Student: The target is the FKBP-type PPIase domain of trigger factor from Synechococcus sp.: GDVAVVSFSGVFSDDKSAIEGGSANGLDVELEEGRMISGFVEGVVGMKPGDKKDVDCQFPDDYPEETCRGRKALFSISLDELKGRELP

The starting minibinder is: HMSRRERLRREIRRFIRELREWIRRNPGDSPEVRTIARMIRSFEEREARGGDESDEELQNYFFAFMVRLNRIRQQ

Predicted structure:
């Protein structure tokens, strides 16, 4: 599986408030194993380095960060790099 | 040979160790410290009950901790 290096920031879709703990810079995301919040990995698939995309996501009702639970989010995702991943 | 679930738990525990060290160096009662501490307690309580998370729940913990650690490393 490939590893994407992404930078992103998110707002909650209903009030456009910034998601605390919803931003990252240069984060390695494993595309095969990144079953993260609904929509995130699916939105990254097909991007090329330098691409930027707004992706609609859904936090599950049991998400670890309480303020995010059950909320919809709009993430602005930048793909910084695609890395090949060699299995050990 | 380690299972995928065992590998994720190992990585989450590693994230938690780093996050605890950061909290120790940043004493105070900020919203970020409180949020991270609650997430750590939540995960460790699940571990004490035998680790009953679904695969999706476990990956959500992994993601939430990973993002918080990324932010702290950027500070």
């Amino acid at each position: 599986g490939d590893v994407a290096v992404v930078s992103f920031s998110g707002v909650f879709s209903d009030d456009k408030s910034a998601i605390e703990g919803g931003s990252a810079n240069g984060l390695d995301v494993e595309l095969e194993e990144g079953r993260m919040i609904s929509g995130f990995v699916e939105g990254v698939v097909g991007m090329k380095p330098g691409d930027k995309k707004d992706v609609d996501c859904q936090f599950p009702d049991d998400y670890p960060e309480e303020t995010c639970r059950g909320r919809k989010a709009l993430f602005s995702i930048s793909l910084d790099e695609l890395k090949g991943r060699e299995l050990p | 040979h380690m299972s995928r679930r065992e590998r994720l738990r190992r990585e989450i525990r590693r994230f938690i160790r780093e996050l605890r060290e950061w909290i120790r160096r940043n004493p105070g009662d900020s919203p970020e410290v409180r949020t991270i501490a609650r997430m750590i307690r939540s995960f460790e309580e699940r571990e004490a009950r035998g680790g009953d998370e679904s695969d999706e729940e476990l990956q959500n913990y992994f993601f939430a901790f990973m993002v918080r650690l990324n932010r702290i490393r950027q500070q």

Tutor: All structures and binding effects here are computed, not measured.

Student: Do A64Q and R68P compromise binding relative to the starting design?

Tutor: Yes, severely, the predictions say. Binder Ala64 sits against target Tyr63 and Pro64, while Arg68 forms a salt bridge with target Glu65. The binder now docks differently: Gln64 reaches target Gln58 and Pro60, and the bridge is gone. Proline may also distort helix 3, which carries both positions. The start remains our working design.

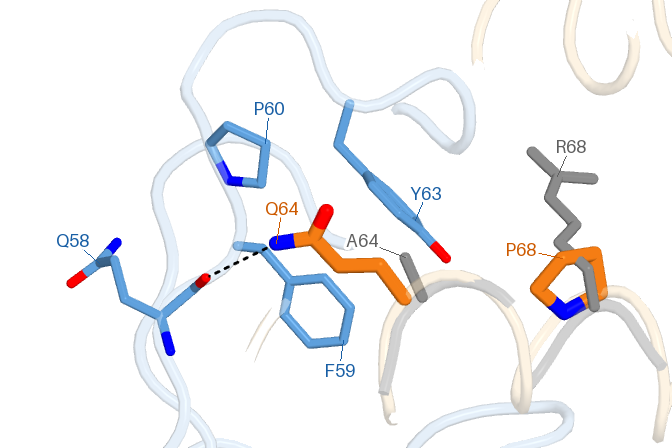
A64Q and R68P near target Pro60 and Tyr63, with the old binder laid onto the new pose, old side chains gray, new ones orange and target residues blue. Here and below, any dashes link polar atoms that lie close in one sampled model; some don't hold up in repeat predictions, and the text doesn't count them.

Student: If the working design acquires M39F and A64W, which way would binding move?

Tutor: Sharply downward, most likely. Phe39, in binder helix 2, keeps methionine's contacts with target Pro64 and Glu65. But Trp64 loses target Pro64, and binder Thr35 and Arg68 both let go of Glu65. The added bulk may push the helices off this loop.

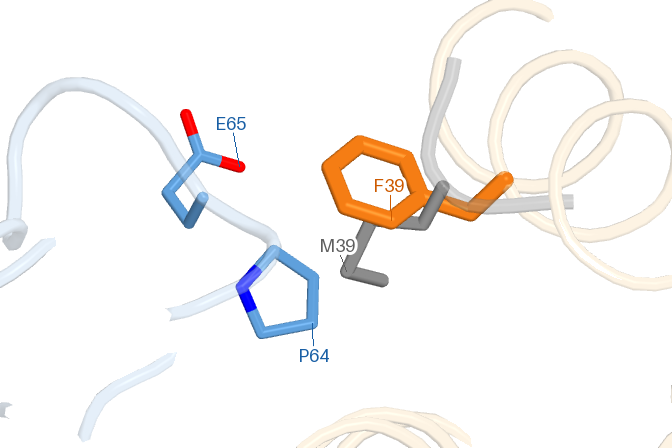
M39F beside target Pro64 and Glu65.

Student: Is F63K with R68N, N70Y and R71N favourable or unfavourable?

Tutor: Strongly unfavourable, as predicted. No reliable docking emerges, so there are no new contacts to read. The mutant gives up binder Phe63, which nestles against target Phe8, Met36 and Tyr63, along with Arg68's salt bridge and Asn70, which hydrogen-bonds to the target's Asn25 backbone.

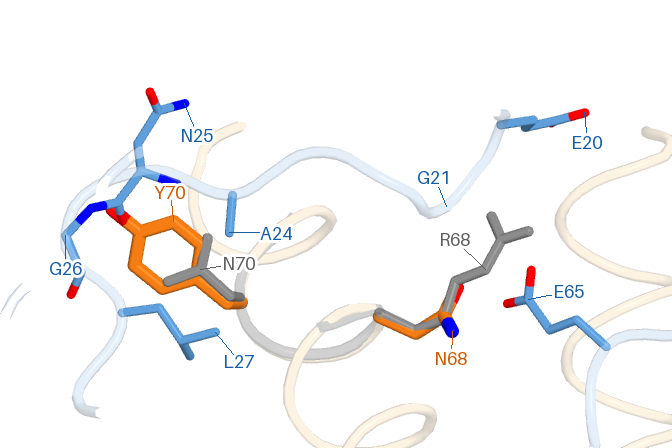
N70Y and R68N laid onto the earlier pose, near target Asn25, Leu27 and Glu65.

Student: Do E57Q and F62D compromise binding?

Tutor: No, they are a predicted improvement. Binder Glu57 sits near target Asp62, acid against acid, and Gln57 replaces that repulsion with a hydrogen bond. Binder Phe62 has no lasting partner, whereas aspartate there pairs with target Arg35. Both suit the local charges, though their shares cannot be separated. This becomes the working design.

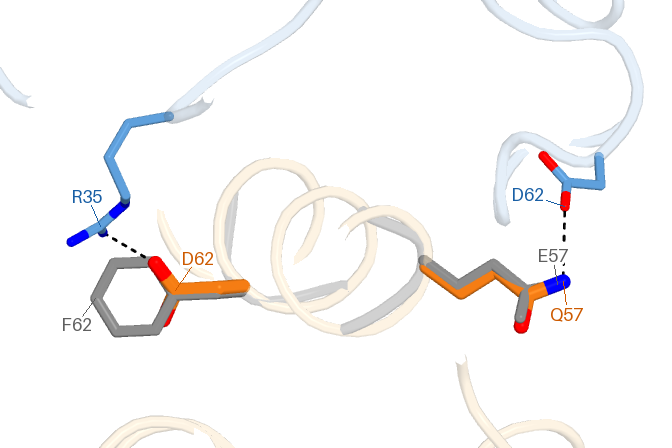
E57Q and F62D with target Arg35 and Asp62.

Student: Where would Y61G, F63Y, R68L and N70F take binding?

Tutor: Probably far downward, and the mutant cannot be placed with confidence. Glycine removes the binder ring resting on target Pro64, tyrosine adds a hydroxyl at a largely hydrophobic site, and the other swaps discard polar links to target Glu65 and Asn25. Any could contribute.

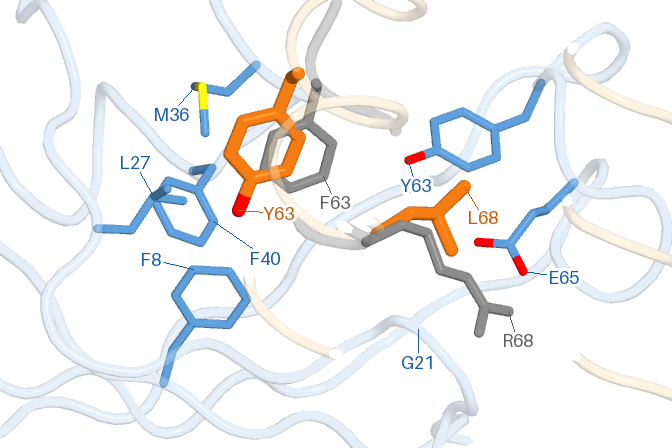
F63Y and R68L laid onto the earlier pose, near target Phe8, Met36 and Glu65.

Student: How do you rate R4Y, A64H, R68Y and N70H?

Tutor: Unfavourable in the model. Tyr4, in binder helix 1, removes a positive charge near target Arg35, and His70 preserves the bond to target Asn25. However, His64 loses target Pro64 while hydrogen-bonding to Tyr63, and Tyr68 keeps only target Gly21, without the salt bridge. Those losses may outweigh binder Arg71's new bonds to target Ser23.

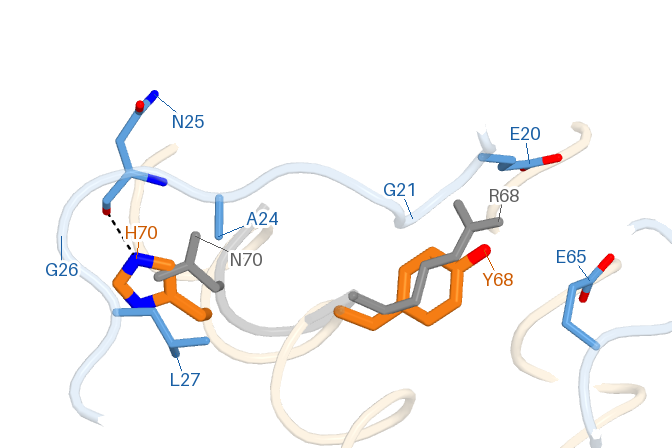
N70H and R68Y near target Gly21, Asn25 and Glu65.

Student: Do Q57K and M66V compromise binding?

Tutor: Yes, a decline is predicted, although Lys57 turns the hydrogen bond with target Asp62 into a salt bridge. Val66 still touches target Leu27, but binder Asn70 no longer does. The contacts explain little here; valine's poor fit to helices is one possibility.

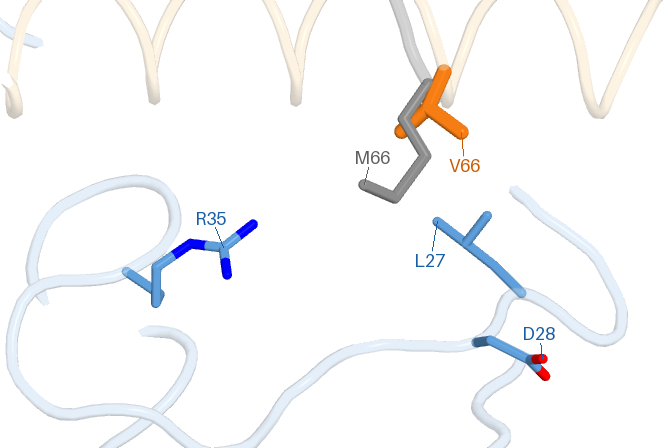
M66V near target Leu27, Asp28 and Arg35.

Student: Suppose the working design takes Q57R, F63V, A64M and R68H. Which way does binding go?

Tutor: Steeply down, in all likelihood. Arg57 pairs with target Asp62, but of Phe63's partners, target Phe8, Met36, Ile37 and Tyr63, valine retains only Met36. Met64 also loses target Tyr63, and His68 loses Glu65. An underfilled hydrophobic site is a plausible contributor.

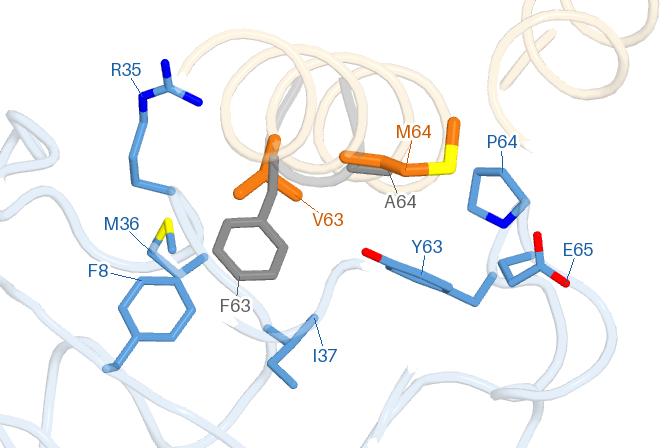
F63V and A64M near target Phe8, Met36, Tyr63 and Pro64.

Student: Are Y61Q and F63Q favourable or unfavourable?

Tutor: Very unfavourable, by prediction. Gln61 still meets target Pro64, but binder Met39 and Asn60 slip off it. Gln63 hydrogen-bonds to target Tyr63 and the Ile37 backbone while losing Phe8. Polar bonds seem a poor substitute for aromatic packing here.

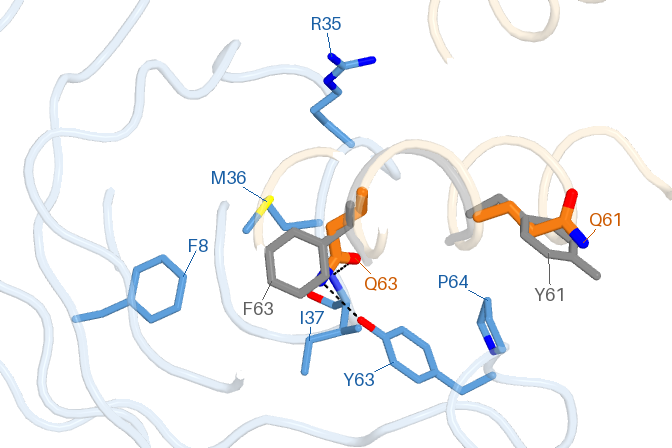
F63Q and Y61Q near target Phe8, Ile37, Tyr63 and Pro64.

Student: Would Q59G, R68Y, N70Q and Q74N compromise binding?

Tutor: Yes, heavily, according to the model. Gln70 keeps the backbone bond to target Asn25, but the shorter Asn74 loses Gln74's hydrogen bonds to that residue. Gly59 only grazes target Arg35 and may loosen the helix, while Tyr68 rests on target Gly21 with no link to Glu65.

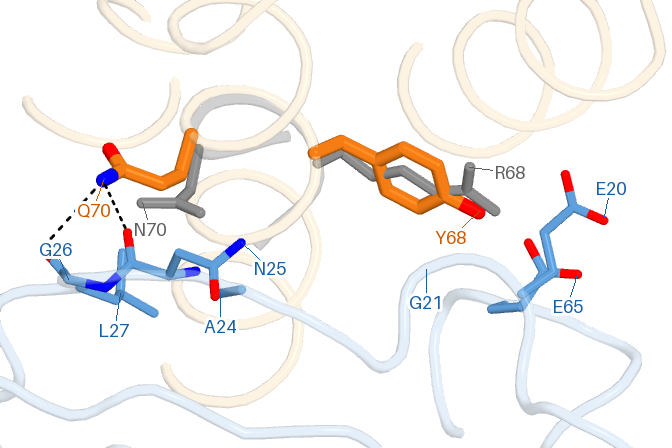
N70Q and R68Y near target Gly21, Asn25 and Glu65.

Student: With Q59F and A64T, which direction would binding move?

Tutor: Probably nowhere; it stays about flat. Phe59 keeps glutamine's contact with target Arg35 and adds Gly34. Thr64 touches target Tyr63 and Pro64 just as alanine does, suggesting it is small enough to fit. The working design is unchanged.

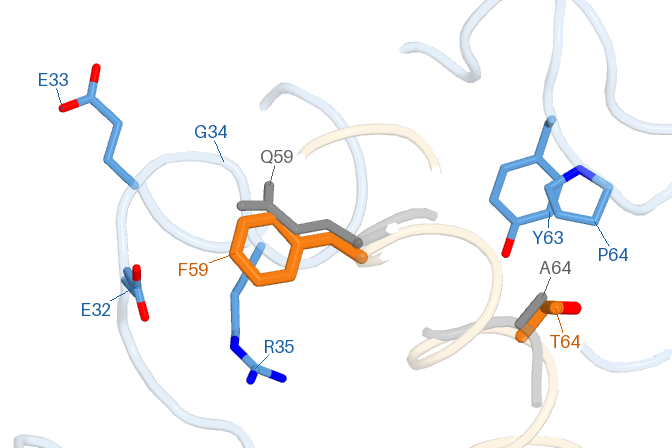
Q59F and A64T near target Gly34, Arg35, Tyr63 and Pro64.

Student: What is the verdict on F63R and R68K?

Tutor: Unfavourable, the computation says. Lys68 preserves the salt bridge to target Glu65 but loses Glu20 and Gly21. Arg63 hydrogen-bonds along the target backbone from Gly34 to Met36, leaving Phe8 and Tyr63. Those bonds may not repay the lost ring contacts.

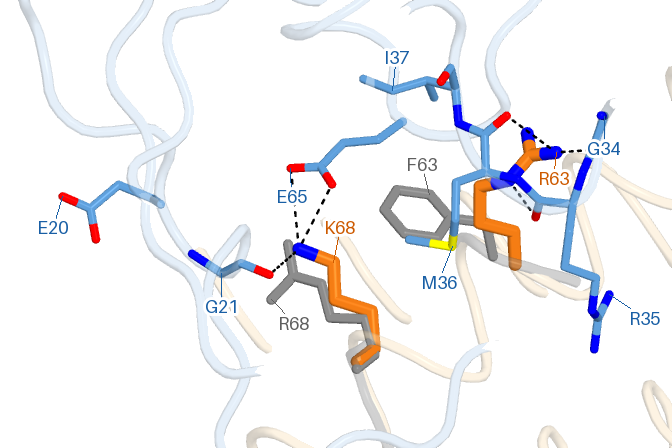
F63R and R68K near target Gly34, Arg35, Met36 and Glu65.

Student: Does Q57R with D62E, F63M and R68N compromise binding?

Tutor: Yes, the expected loss is large. Glu62 maintains the bridge to target Arg35, and Arg57 gains one to target Asp62, though close to the target's like-charged Arg69. Met63 is hydrophobic yet misses target Phe8, and Asn68, apparently too short, loses Glu65.

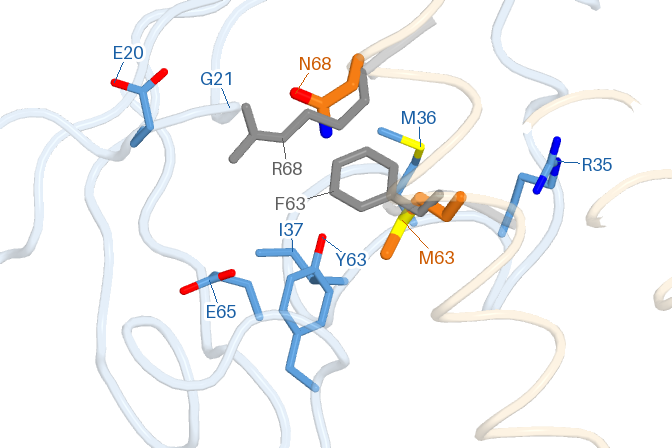
F63M and R68N near target Met36, Ile37, Tyr63 and Glu65.

Student: If we add D62N, F63K, N70M and Q74T, where does binding head?

Tutor: Downward, most likely. Neutral Asn62 gives up the bridge to target Arg35. Lys63 bonds to the target backbone at Gly34 and Met36 but leaves Phe8. Met70 and Thr74 drop the hydrogen bonds to target Asn25. Several footholds go together, so no single swap takes the blame.

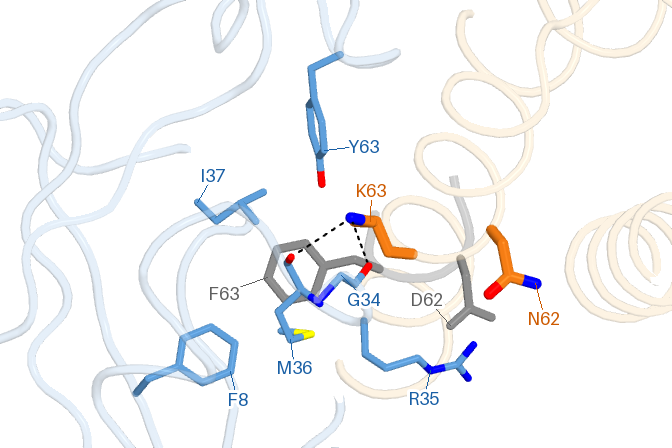
F63K and D62N near target Phe8, Gly34, Arg35 and Met36.

Student: Is E32R with M66A, R68Y and R71K favourable or unfavourable?

Tutor: Favourable, the predictions say. Arg32, in binder helix 2, replaces an acid with a salt-bridge partner for target Glu20. Lys71 hydrogen-bonds to that residue's backbone and to target Ser23, where Arg71 has no consistent contact. Tyr68 lies across target Glu20, Gly21 and Glu65, hydrogen-bonding to Glu65 and the Gly21 backbone. Ala66 largely gives up target Leu27. Since R68Y also appears in mutants that fare worse, its value may depend on its neighbours. All four swaps enter the working design.

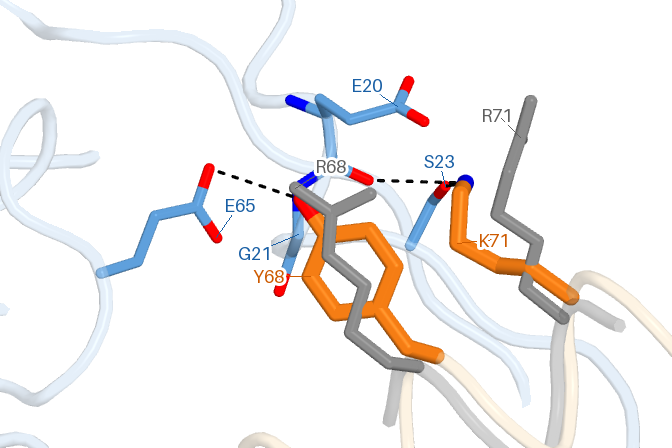
R68Y and R71K with target Glu20, Gly21, Ser23 and Glu65.

Student: Do R38Y, F63W, V67I and K71E compromise binding?

Tutor: Yes, a steep fall is predicted. Tyr38, like the arginine, only brushes the target. Trp63 reaches further, to target Val29 and Phe40, and Ile67 adds Phe8. But Glu71 loses target Glu20, which may repel it, and binder Tyr68 loses both Glu20 and Glu65. The extra bulk might also unseat the helix.

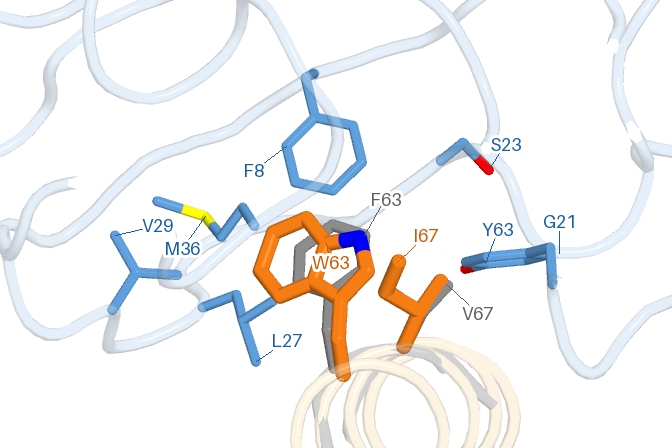
F63W and V67I near target Phe8, Leu27, Val29 and Met36.

Student: Which way would Y61F and K71A move binding?

Tutor: Probably down. Phe61 rests on target Pro64 as tyrosine does, but Ala71 loses lysine's bonds to target Glu20 and Ser23. Binder Tyr68 also loses its bond to target Gly21 and its packing against Glu65, hinting that lysine helps seat the ring.

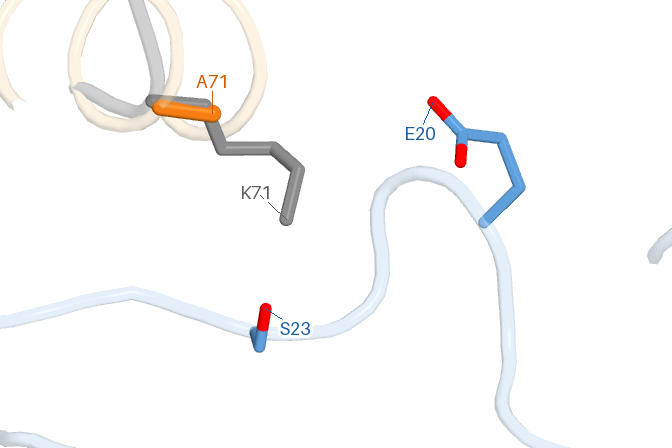
K71A near target Glu20 and Ser23.

Student: Would you call E56Q with V67W favourable or unfavourable?

Tutor: Markedly unfavourable, as modelled. Gln56 gains a bond to the target's Gly34 backbone. Where Val67 touches just target Gly21, tryptophan also reaches Phe8, Gly22, Phe59 and Phe75. Yet binder Tyr68 and Lys71 lose their backbone bonds to target Gly21 and Glu20, so the ring may fit only by shifting that loop.

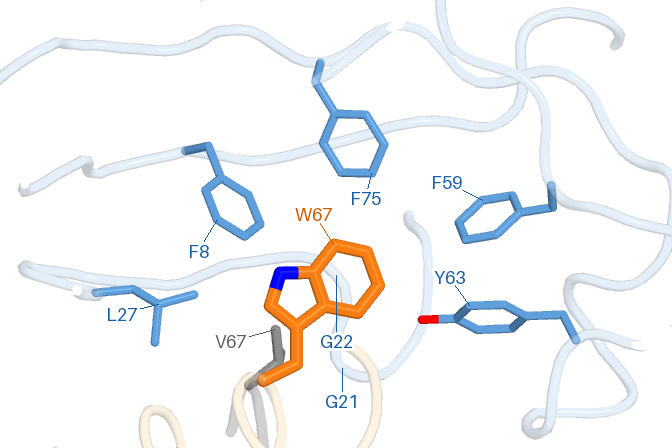
V67W among target Phe8, Gly21, Phe59 and Phe75.

Student: Do R4S, Q59V, A64E and V67I compromise binding?

Tutor: Yes, greatly, the model suggests. Ser4 forfeits the salt bridge that Arg4 now makes with target Glu32. Glu64 hydrogen-bonds to target Tyr63 but loses Pro64 and puts an acid beside Glu65, where binder Thr35 and Tyr68 lose their packing. Val59 gains a closer touch on target Arg35 and Met36, and Ile67 on Phe8, apparently without compensating.

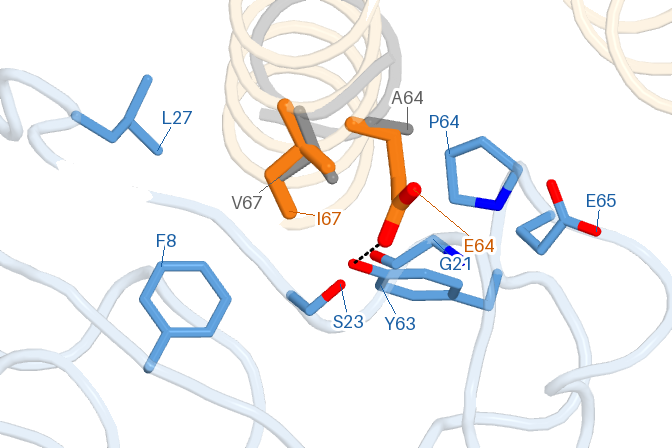
V67I and A64E near target Phe8, Tyr63, Pro64 and Glu65.

Student: Which design comes out best overall?

Tutor: The one carrying E32R, E57Q, F62D, M66A, R68Y and R71K. Its interface is confidently modelled, and it is predicted to bind far better than the start.

Its sequence is: HMSRRERLRREIRRFIRELREWIRRNPGDSPRVRTIARMIRSFEEREARGGDESDEQLQNYDFAFAVYLNKIRQQ

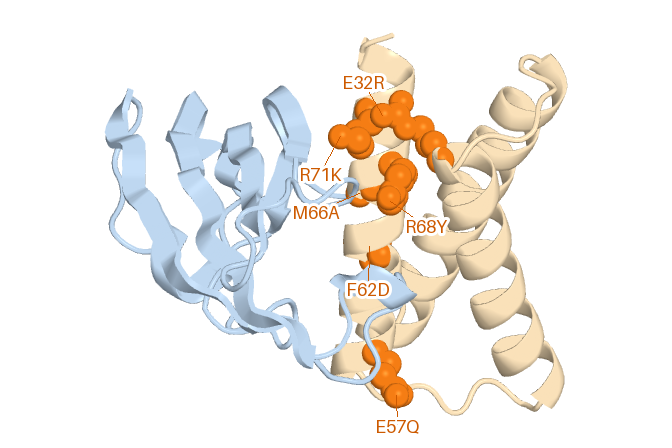
The whole final complex, with the target pale blue, the binder pale orange and side chains that differ from the start as orange spheres.

Student: So what does this target want from a binder?

Tutor: Swaps always come in groups here, so each preference is an inference. The predictions favor a helix with phenylalanine at 63, against target Phe8, Leu27, Met36 and Ile37; every mutant replacing it fares worse. They favor small neighbours: alanine, or perhaps threonine, at 64 and valine at 67. Binder Met39, Asn60 and Tyr61 cover target Pro64.

Around that core, they favor polar partners: Arg32, Tyr68 and Lys71 together at the target's Glu20 loop, Asn70 at the Asn25 backbone, Gln57 at target Asp62 and Arg4 at target Glu32. Binder Asp62 arrives with a gain, though its bridge to Arg35 does not persist in the final model.

The predictions argue against acids facing the target's acids, proline or glycine in the contact helix, and bulk at 64 or 67, even when it adds contacts.